Scientist: The target is a DUF2442 domain-containing protein from Thiotrichales.

Target sequence: MLIINEAEYIKDYLIWVEFNNNTKGVADFTTIVNKEEFSSLKEQDRFIEYGLDDTIFWRIRNSKNQIIKELDLAPEYILDNLMVK

Starting nanobody, numbered sequentially: QVQLQESGGGLVQAGGSLRLSCAASGSIKYIFLVGWYRQAPGKQRELVAHSIVGYPDDYADSVKGRFTISRDNAKNTVYLQMNSLKPEDTAVYYCNAFLSDDGEFLNPYWGQGTQVTVSS

Predicted complex (target, then binder):
Amino acid sequence: MLIINEAEYIKDYLIWVEFNNNTKGVADFTTIVNKEEFSSLKEQDRFIEYGLDDTIFWRIRNSKNQIIKELDLAPEYILDNLMVK
Amino acid sequence: QVQLQESGGGLVQAGGSLRLSCAASGSIKYIFLVGWYRQAPGKQRELVAHSIVGYPDDYADSVKGRFTISRDNAKNTVYLQMNSLKPEDTAVYYCNAFLSDDGEFLNPYWGQGTQVTVSS
Repeated sequence: MLIINEAEYIKDYLIWVEFNNNTKGVADFTTIVNKEEFSSLKEQDRFIEYGLDDTIFWRIRNSKNQIIKELDLAPEYILDNLMVK
Repeated sequence: QVQLQESGGGLVQAGGSLRLSCAASGSIKYIFLVGWYRQAPGKQRELVAHSIVGYPDDYADSVKGRFTISRDNAKNTVYLQMNSLKPEDTAVYYCNAFLSDDGEFLNPYWGQGTQVTVSS
């Protein structure tokens, strides 16, 4: 099963990632934040608050610190579509 | 295999200038992203400047207007011009690069660091 072991924010919508198959590189999420279901991540404050649990995910919280939405991407999607070459 | 080598550090009086170099050697197709970081004793490593292909250069607030990042792609070398140096700029400076080598994707590399000491 492909998973993301490490992730580090770089700038804008760029995150460095390392997969469990020893592949690593820079993933560019610009096309993702332009999709309707991910458009809340256009705001940099929200984009940089990602978590890592086998893949990159985002939790959107209300003012009472309650999770109101979770967004994620499959590791295979990131590897196949978002890696800078 | 790719290696990064920093140079240009040293001792300088406050108000002075230094130019750091980060030379990349080995099989390199291009450098996508380069960053300068610094670490003072007892502090965490912090970003100083980024240069990313297709993006404006970016600087930490503490160095804006004093430091300038630049590239010489023909030499695979990146520079950090540091002007109006202050004692709080004293640190070990590291270059980091994400570059295209013989792999499919970009790979990160770090230099070993160069000491900058600014006396008052």

All structures and binding effects here are computed, not measured.

Assume Y30F and F98L are introduced. Binder Tyr30, in CDR1, touches target Lys85 and hydrogen-bonds to its backbone, while Phe98, in CDR3, rests on target Ile10, Trp16 and Val26. Is binding predicted to drop?

Colleague: Yes, and no reliable pose emerges. Losing either the hydroxyl at 30 or the ring at 98 could be responsible.

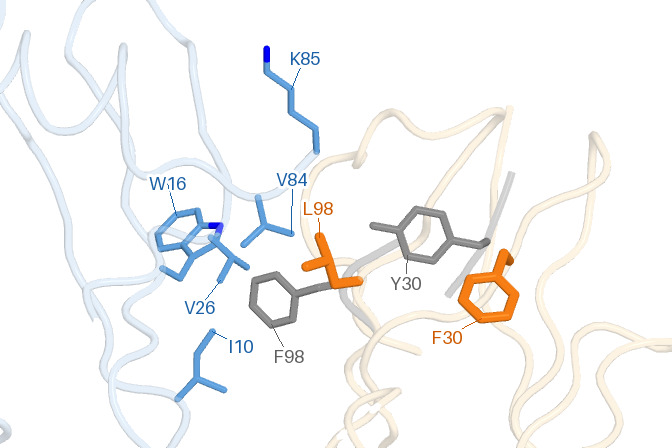
Y30F and F98L overlaid on the earlier pose near Ile10, Trp16 and Lys85, with old side chains gray, new ones orange and target residues blue. The close-ups each come from a single predicted structure, whose polar contacts are dashed; only those that persist from model to model count as bonds in the text.

Scientist: Binder Ile52, in CDR2, touches target Lys11 and Leu14. With I52V and F98H as the only differences, would predicted binding remain the same?

Colleague: No, it would decrease, leaving the pose uncertain. Valine is shorter, and histidine may be too polar for Phe98's greasy patch.

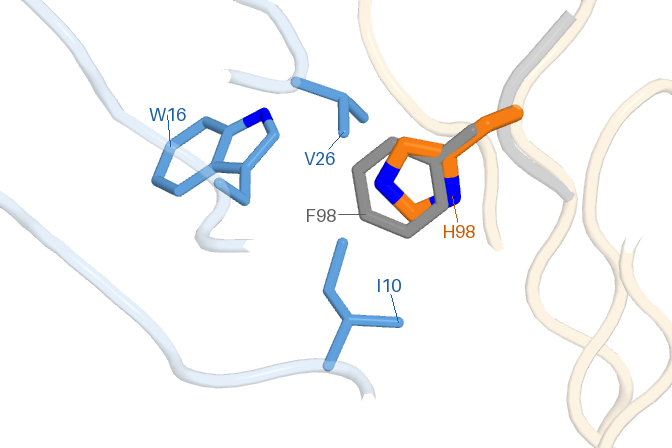
F98H overlaid near target Ile10, Trp16 and Val26.

Scientist: Binder Tyr55, in CDR2, lies against target Asp12. What would you anticipate from Y55R with F98Y?

Colleague: A large predicted improvement, so this becomes the working design. Arg55 forms salt bridges with target Asp12 and Asp28, while Tyr98 keeps phenylalanine's contacts. Charge pairing is the likely reason, though neither edit appears alone.

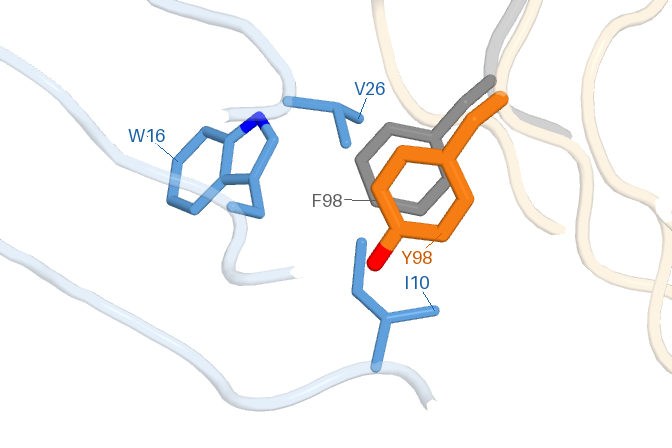
F98Y with target Ile10, Trp16 and Val26.

Scientist: In CDR3, Phe105 touches target Thr23, Leu79, Met83 and Lys85, and Leu106 touches target Val26 and Val84. Does modelled binding survive F105Y and L106Q intact?

Colleague: No, it weakens sharply, with no dependable pose. Both edits add polarity to largely nonpolar contacts, and this mutant can't separate them.

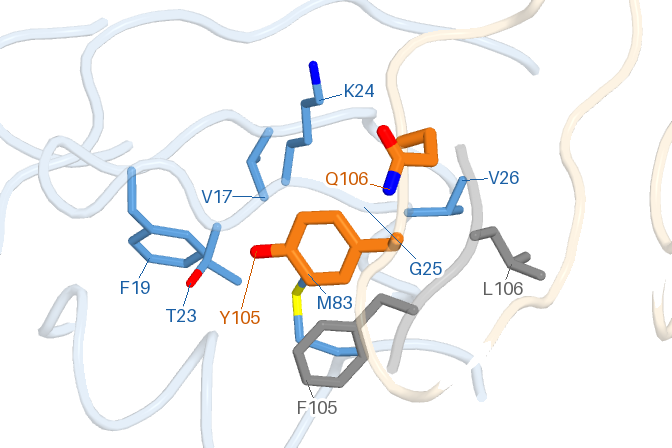
F105Y and L106Q overlaid near target Thr23, Val26 and Met83.

Scientist: Ile52 now touches just target Lys11, and Leu106 still meets the valines. Is I52V with L106Q predicted to bind more strongly or more weakly?

Colleague: Much more weakly, and its placement is unclear. Suspicion falls on the recurring glutamine, but the shorter valine may also contribute.

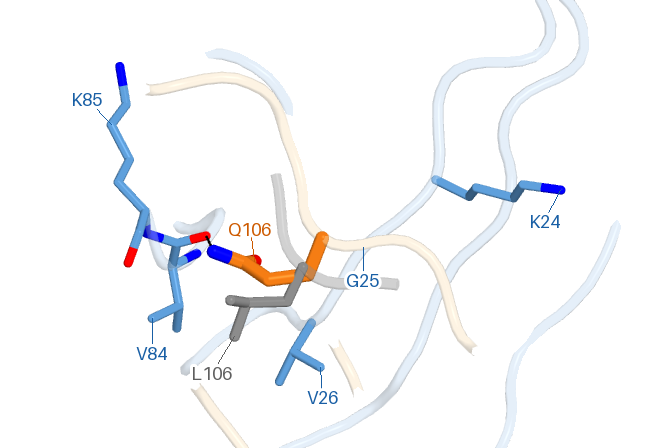
L106Q near target Val26 and Val84.

Scientist: In CDR1, Tyr30 holds target Lys85 and Leu33 touches target Ile10. Quick check on Y30N with L33R: gain, loss or wash?

Colleague: A heavy predicted loss, without a trustworthy pose. Asparagine may not reach Lys85, and arginine would bring positive charge near target Ile10 and Lys11.

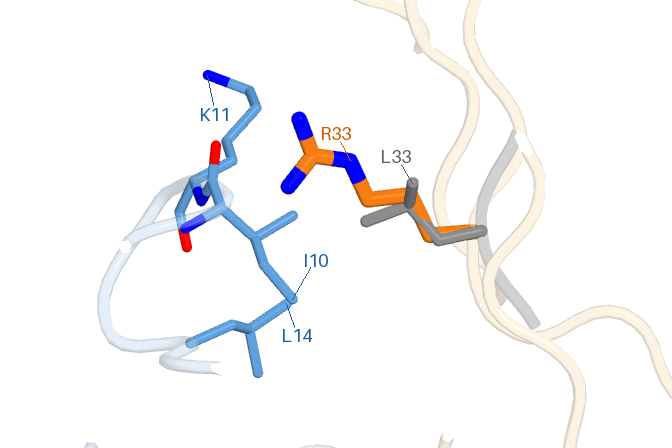
L33R overlaid near target Ile10, Lys11 and Leu14.

Scientist: Assume I52F and P108T, changing the Lys11 contact and a CDR3 proline that rests on target Trp16. Is binding predicted to drop?

Colleague: Yes, steeply, and the pose is unresolved. Phenylalanine might crowd its site, or threonine might lose proline's snug fit against the tryptophan.

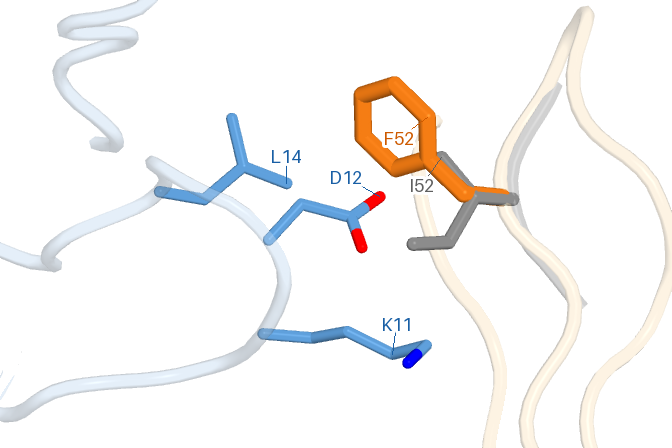
I52F overlaid near target Lys11, Asp12 and Leu14.

Scientist: If L106Q, at the contact with target Val26 and Val84, were the only difference from the working design, would predicted binding hold?

Colleague: No, it would fall greatly, with no convincing pose. A polar amide probably suits those valines poorly. This edit alone could account for both earlier losses that include it.

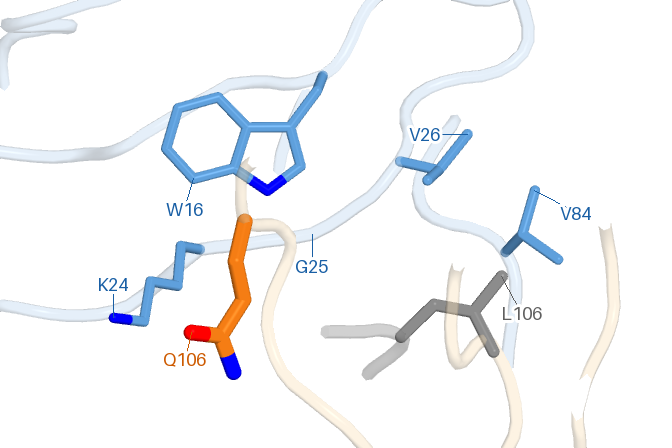
L106Q overlaid near target Val26 and Val84.

Scientist: Binder Leu33 and Tyr98 both touch target Ile10, and Tyr98 also covers Trp16 and Val26. What do you expect from L33F with Y98R?

Colleague: A severe predicted decline, with the pose in doubt. Arginine would put a charge on a hydrophobic patch, and Phe33 may be too bulky.

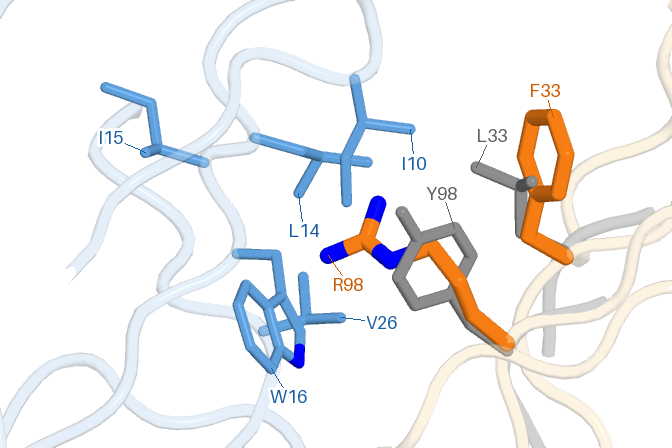
L33F and Y98R overlaid near target Ile10, Trp16 and Val26.

Scientist: Arg55 pairs with target Asp12 and Asp28, while Glu104, in CDR3, only grazes target Lys85. Does predicted binding survive R55D and E104Y?

Colleague: No, it weakens greatly, and no pose is credible. Asp55 would face like charges, so repulsion is plausible, though Tyr104's share is unknown.

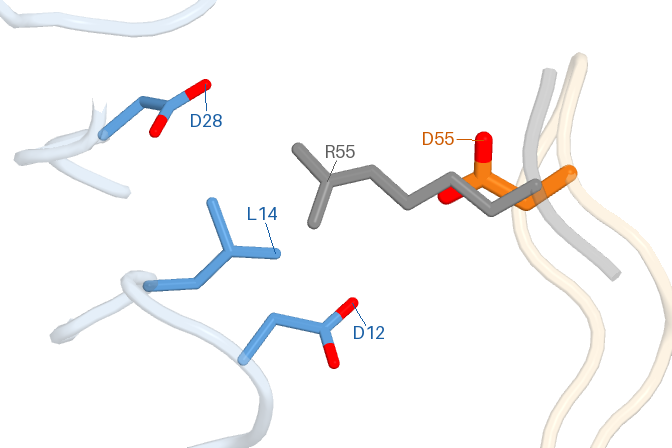
R55D near target Asp12, Leu14 and Asp28.

Scientist: Phe32, in CDR1, touches target Leu14 and Val84, and Phe105 sits against target Thr23, Leu79, Met83 and Lys85. For F32Y with F105Y, is modelled binding stronger or weaker?

Colleague: Stronger, and both edits enter the working design. Tyr32 keeps the same partners, and Tyr105 keeps all but Leu79. Nearby, binder Glu104 settles against Lys85, Leu106 makes a backbone-to-backbone hydrogen bond with target Val26, and Asn107 hydrogen-bonds to target Trp16. CDR3 seems better seated, but neither tyrosine can take sole credit.

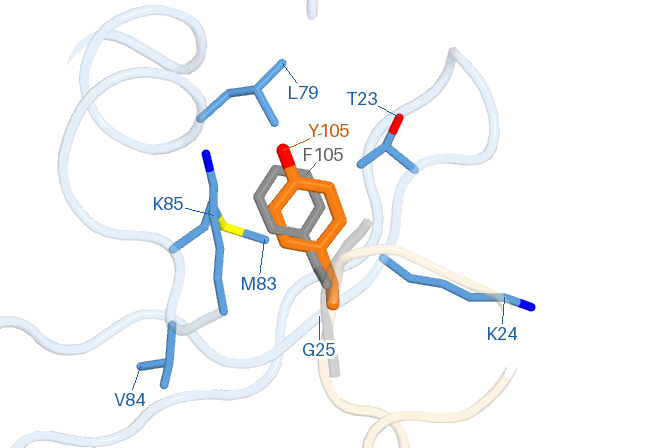
F105Y with target Thr23, Leu79, Met83 and Lys85.

Scientist: Now I52V alone, at the contact with target Lys11: gain, loss or wash?

Colleague: A large predicted loss. Val52 still touches Lys11, but binder Asp58 loses its packing and salt bridge with that lysine, and Leu106 loses its backbone bond to Val26. Isoleucine's extra carbon may help position the wider interface.

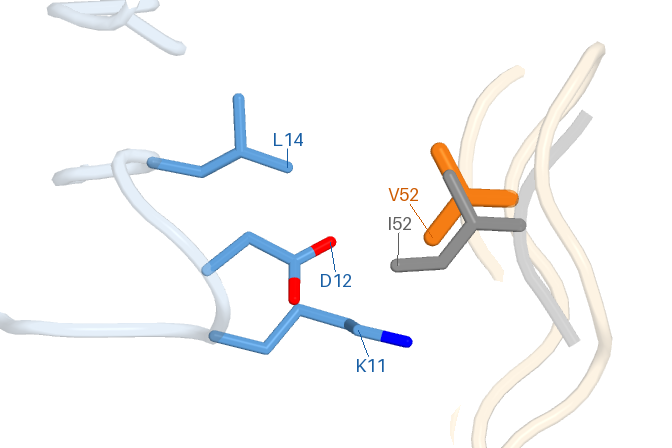
I52V with target Lys11, Asp12 and Leu14.

Scientist: Assume E104D and L106N. Glu104 now forms a salt bridge with target Lys85, and Leu106 has its valine packing and backbone bond. Is binding predicted to drop?

Colleague: Yes, substantially, with no secure pose. Aspartate has less reach, and asparagine, like glutamine, would set an amide against the valines.

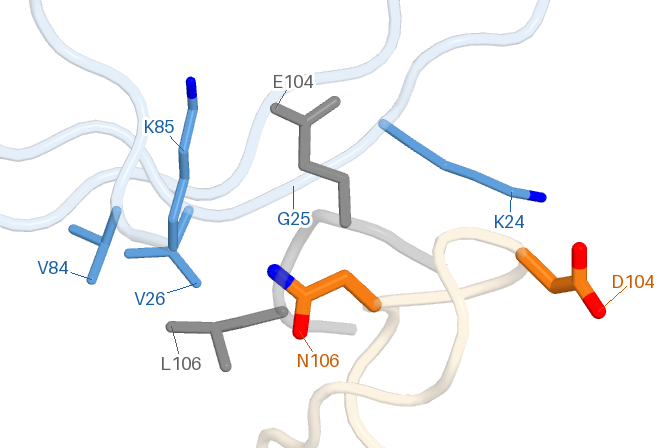
E104D and L106N overlaid near target Val26, Val84 and Lys85.

Scientist: Asp58, in CDR2, pairs with target Lys11. If D58S and L106V were the only differences, would predicted binding stay the same?

Colleague: No, it would be far weaker, and the pose is undetermined. Serine cannot make the salt bridge, and Val106, though nonpolar, may be too short for target Val26 and Val84.

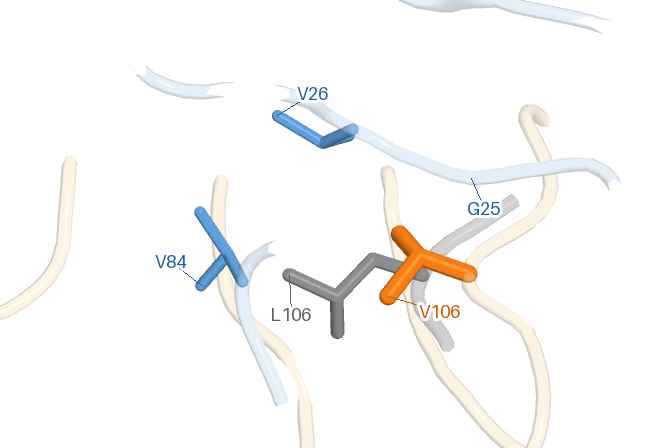
L106V overlaid near target Val26 and Val84.

Scientist: What would you anticipate from L106V with P108G, at the contacts with those valines and target Trp16?

Colleague: A major predicted decline, again without a reliable pose. Both edits remove nonpolar surface, and glycine may loosen the loop.

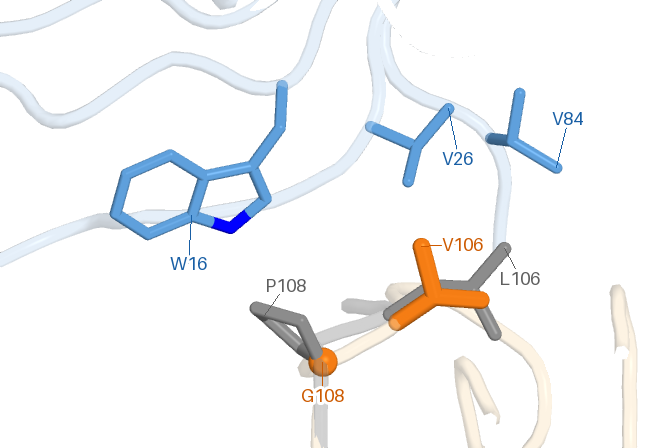
L106V and P108G overlaid near target Trp16, Val26 and Val84.

Scientist: Does modelled binding survive L106F alone, replacing the leucine against target Val26 and Val84?

Colleague: Yes, and it improves, giving a new working design. Phe106 keeps the backbone bond to Val26, but its side chain now rests on target Val84 and Lys85. Binder Tyr30 loses its Lys85 contacts. The larger ring probably covers this end of the target well enough to compensate.

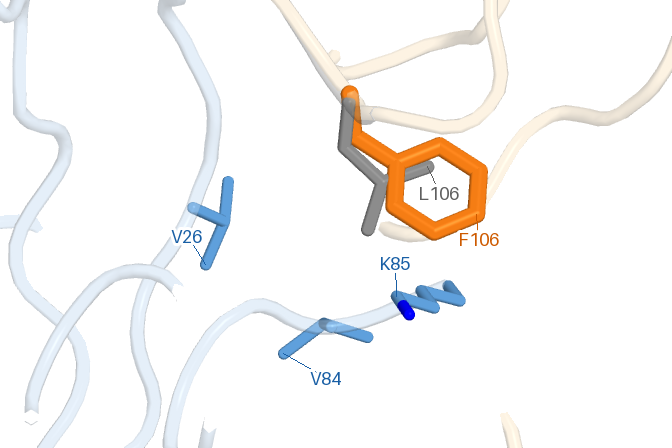
L106F with target Val26, Val84 and Lys85.

Scientist: Tyr105 touches target Thr23, Met83 and Lys85, and Pro108 touches target Trp16. With Y105F and P108Y, is predicted binding stronger or weaker?

Colleague: Much weaker, with an uncertain pose. Tyrosine may not fit proline's space, and the hydroxyl lost at 105 could matter too.

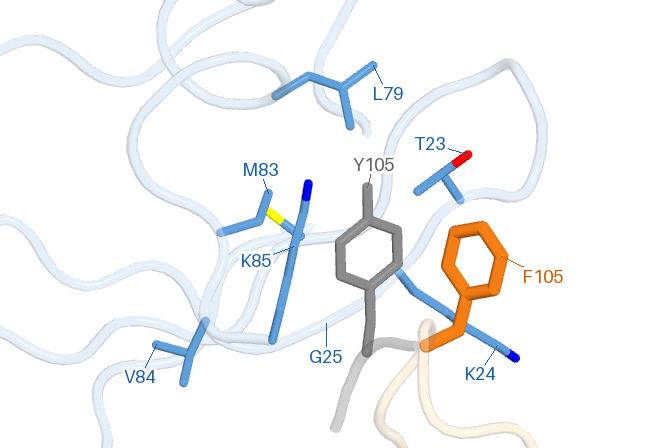
Y105F overlaid near target Thr23, Met83 and Lys85.

Scientist: At those same contacts, Y105F with P108A: gain, loss or wash?

Colleague: A large predicted loss, and no dependable pose. Every mutant lacking Pro108 fares badly, perhaps because its rigid ring shapes CDR3, but each carries another edit.

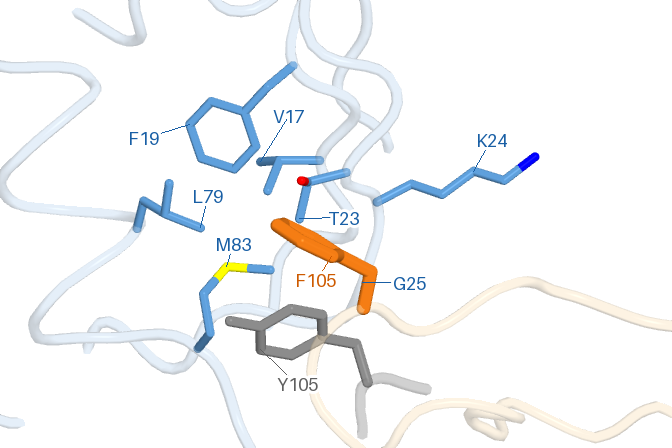
Y105F overlaid near target Thr23, Leu79 and Met83.

Scientist: Which design is best overall?

Colleague: The one carrying F32Y, Y55R, F98Y, F105Y and L106F. It is predicted to bind far better than the start, with a confidently modelled interface.

Final sequence: QVQLQESGGGLVQAGGSLRLSCAASGSIKYIYLVGWYRQAPGKQRELVAHSIVGRPDDYADSVKGRFTISRDNAKNTVYLQMNSLKPEDTAVYYCNAYLSDDGEYFNPYWGQGTQVTVSS

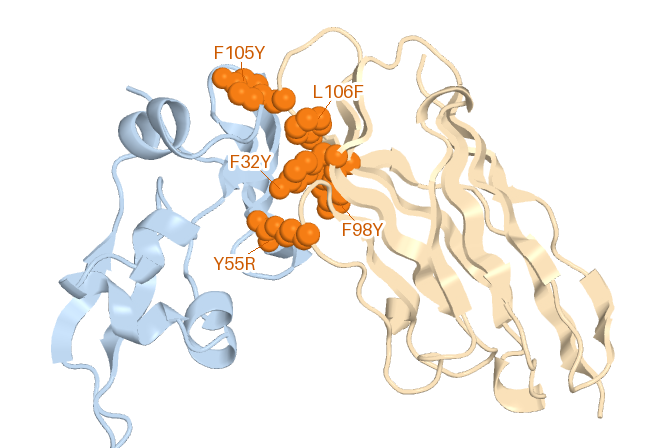
The final complex, with the target pale blue, the binder pale orange and side chains that differ from the start as orange spheres.

Scientist: What does this target want from a binder?

Colleague: The predictions favor nonpolar packing flanked by matched charges. Single edits give the firmest evidence: a large hydrophobic residue at binder position 106, best as phenylalanine against target Val84 and Lys85, and isoleucine over valine at 52, beside target Lys11.

With less certainty, they favor binder Tyr98 over target Ile10, Trp16 and Val26, Leu33 on Ile10, Pro108 on Trp16, Tyr32 on Val84, and Tyr105 along Thr23, Met83 and Lys85. For charge, they favor binder Arg55 facing target Asp12 and Asp28, Asp58 facing Lys11, and Glu104 facing Lys85.

They disfavor amides at 106 and shortening at 52. From paired edits, they also suggest avoiding negative charge at 55, arginine at 33 or 98, valine at 106 and any replacement of Pro108.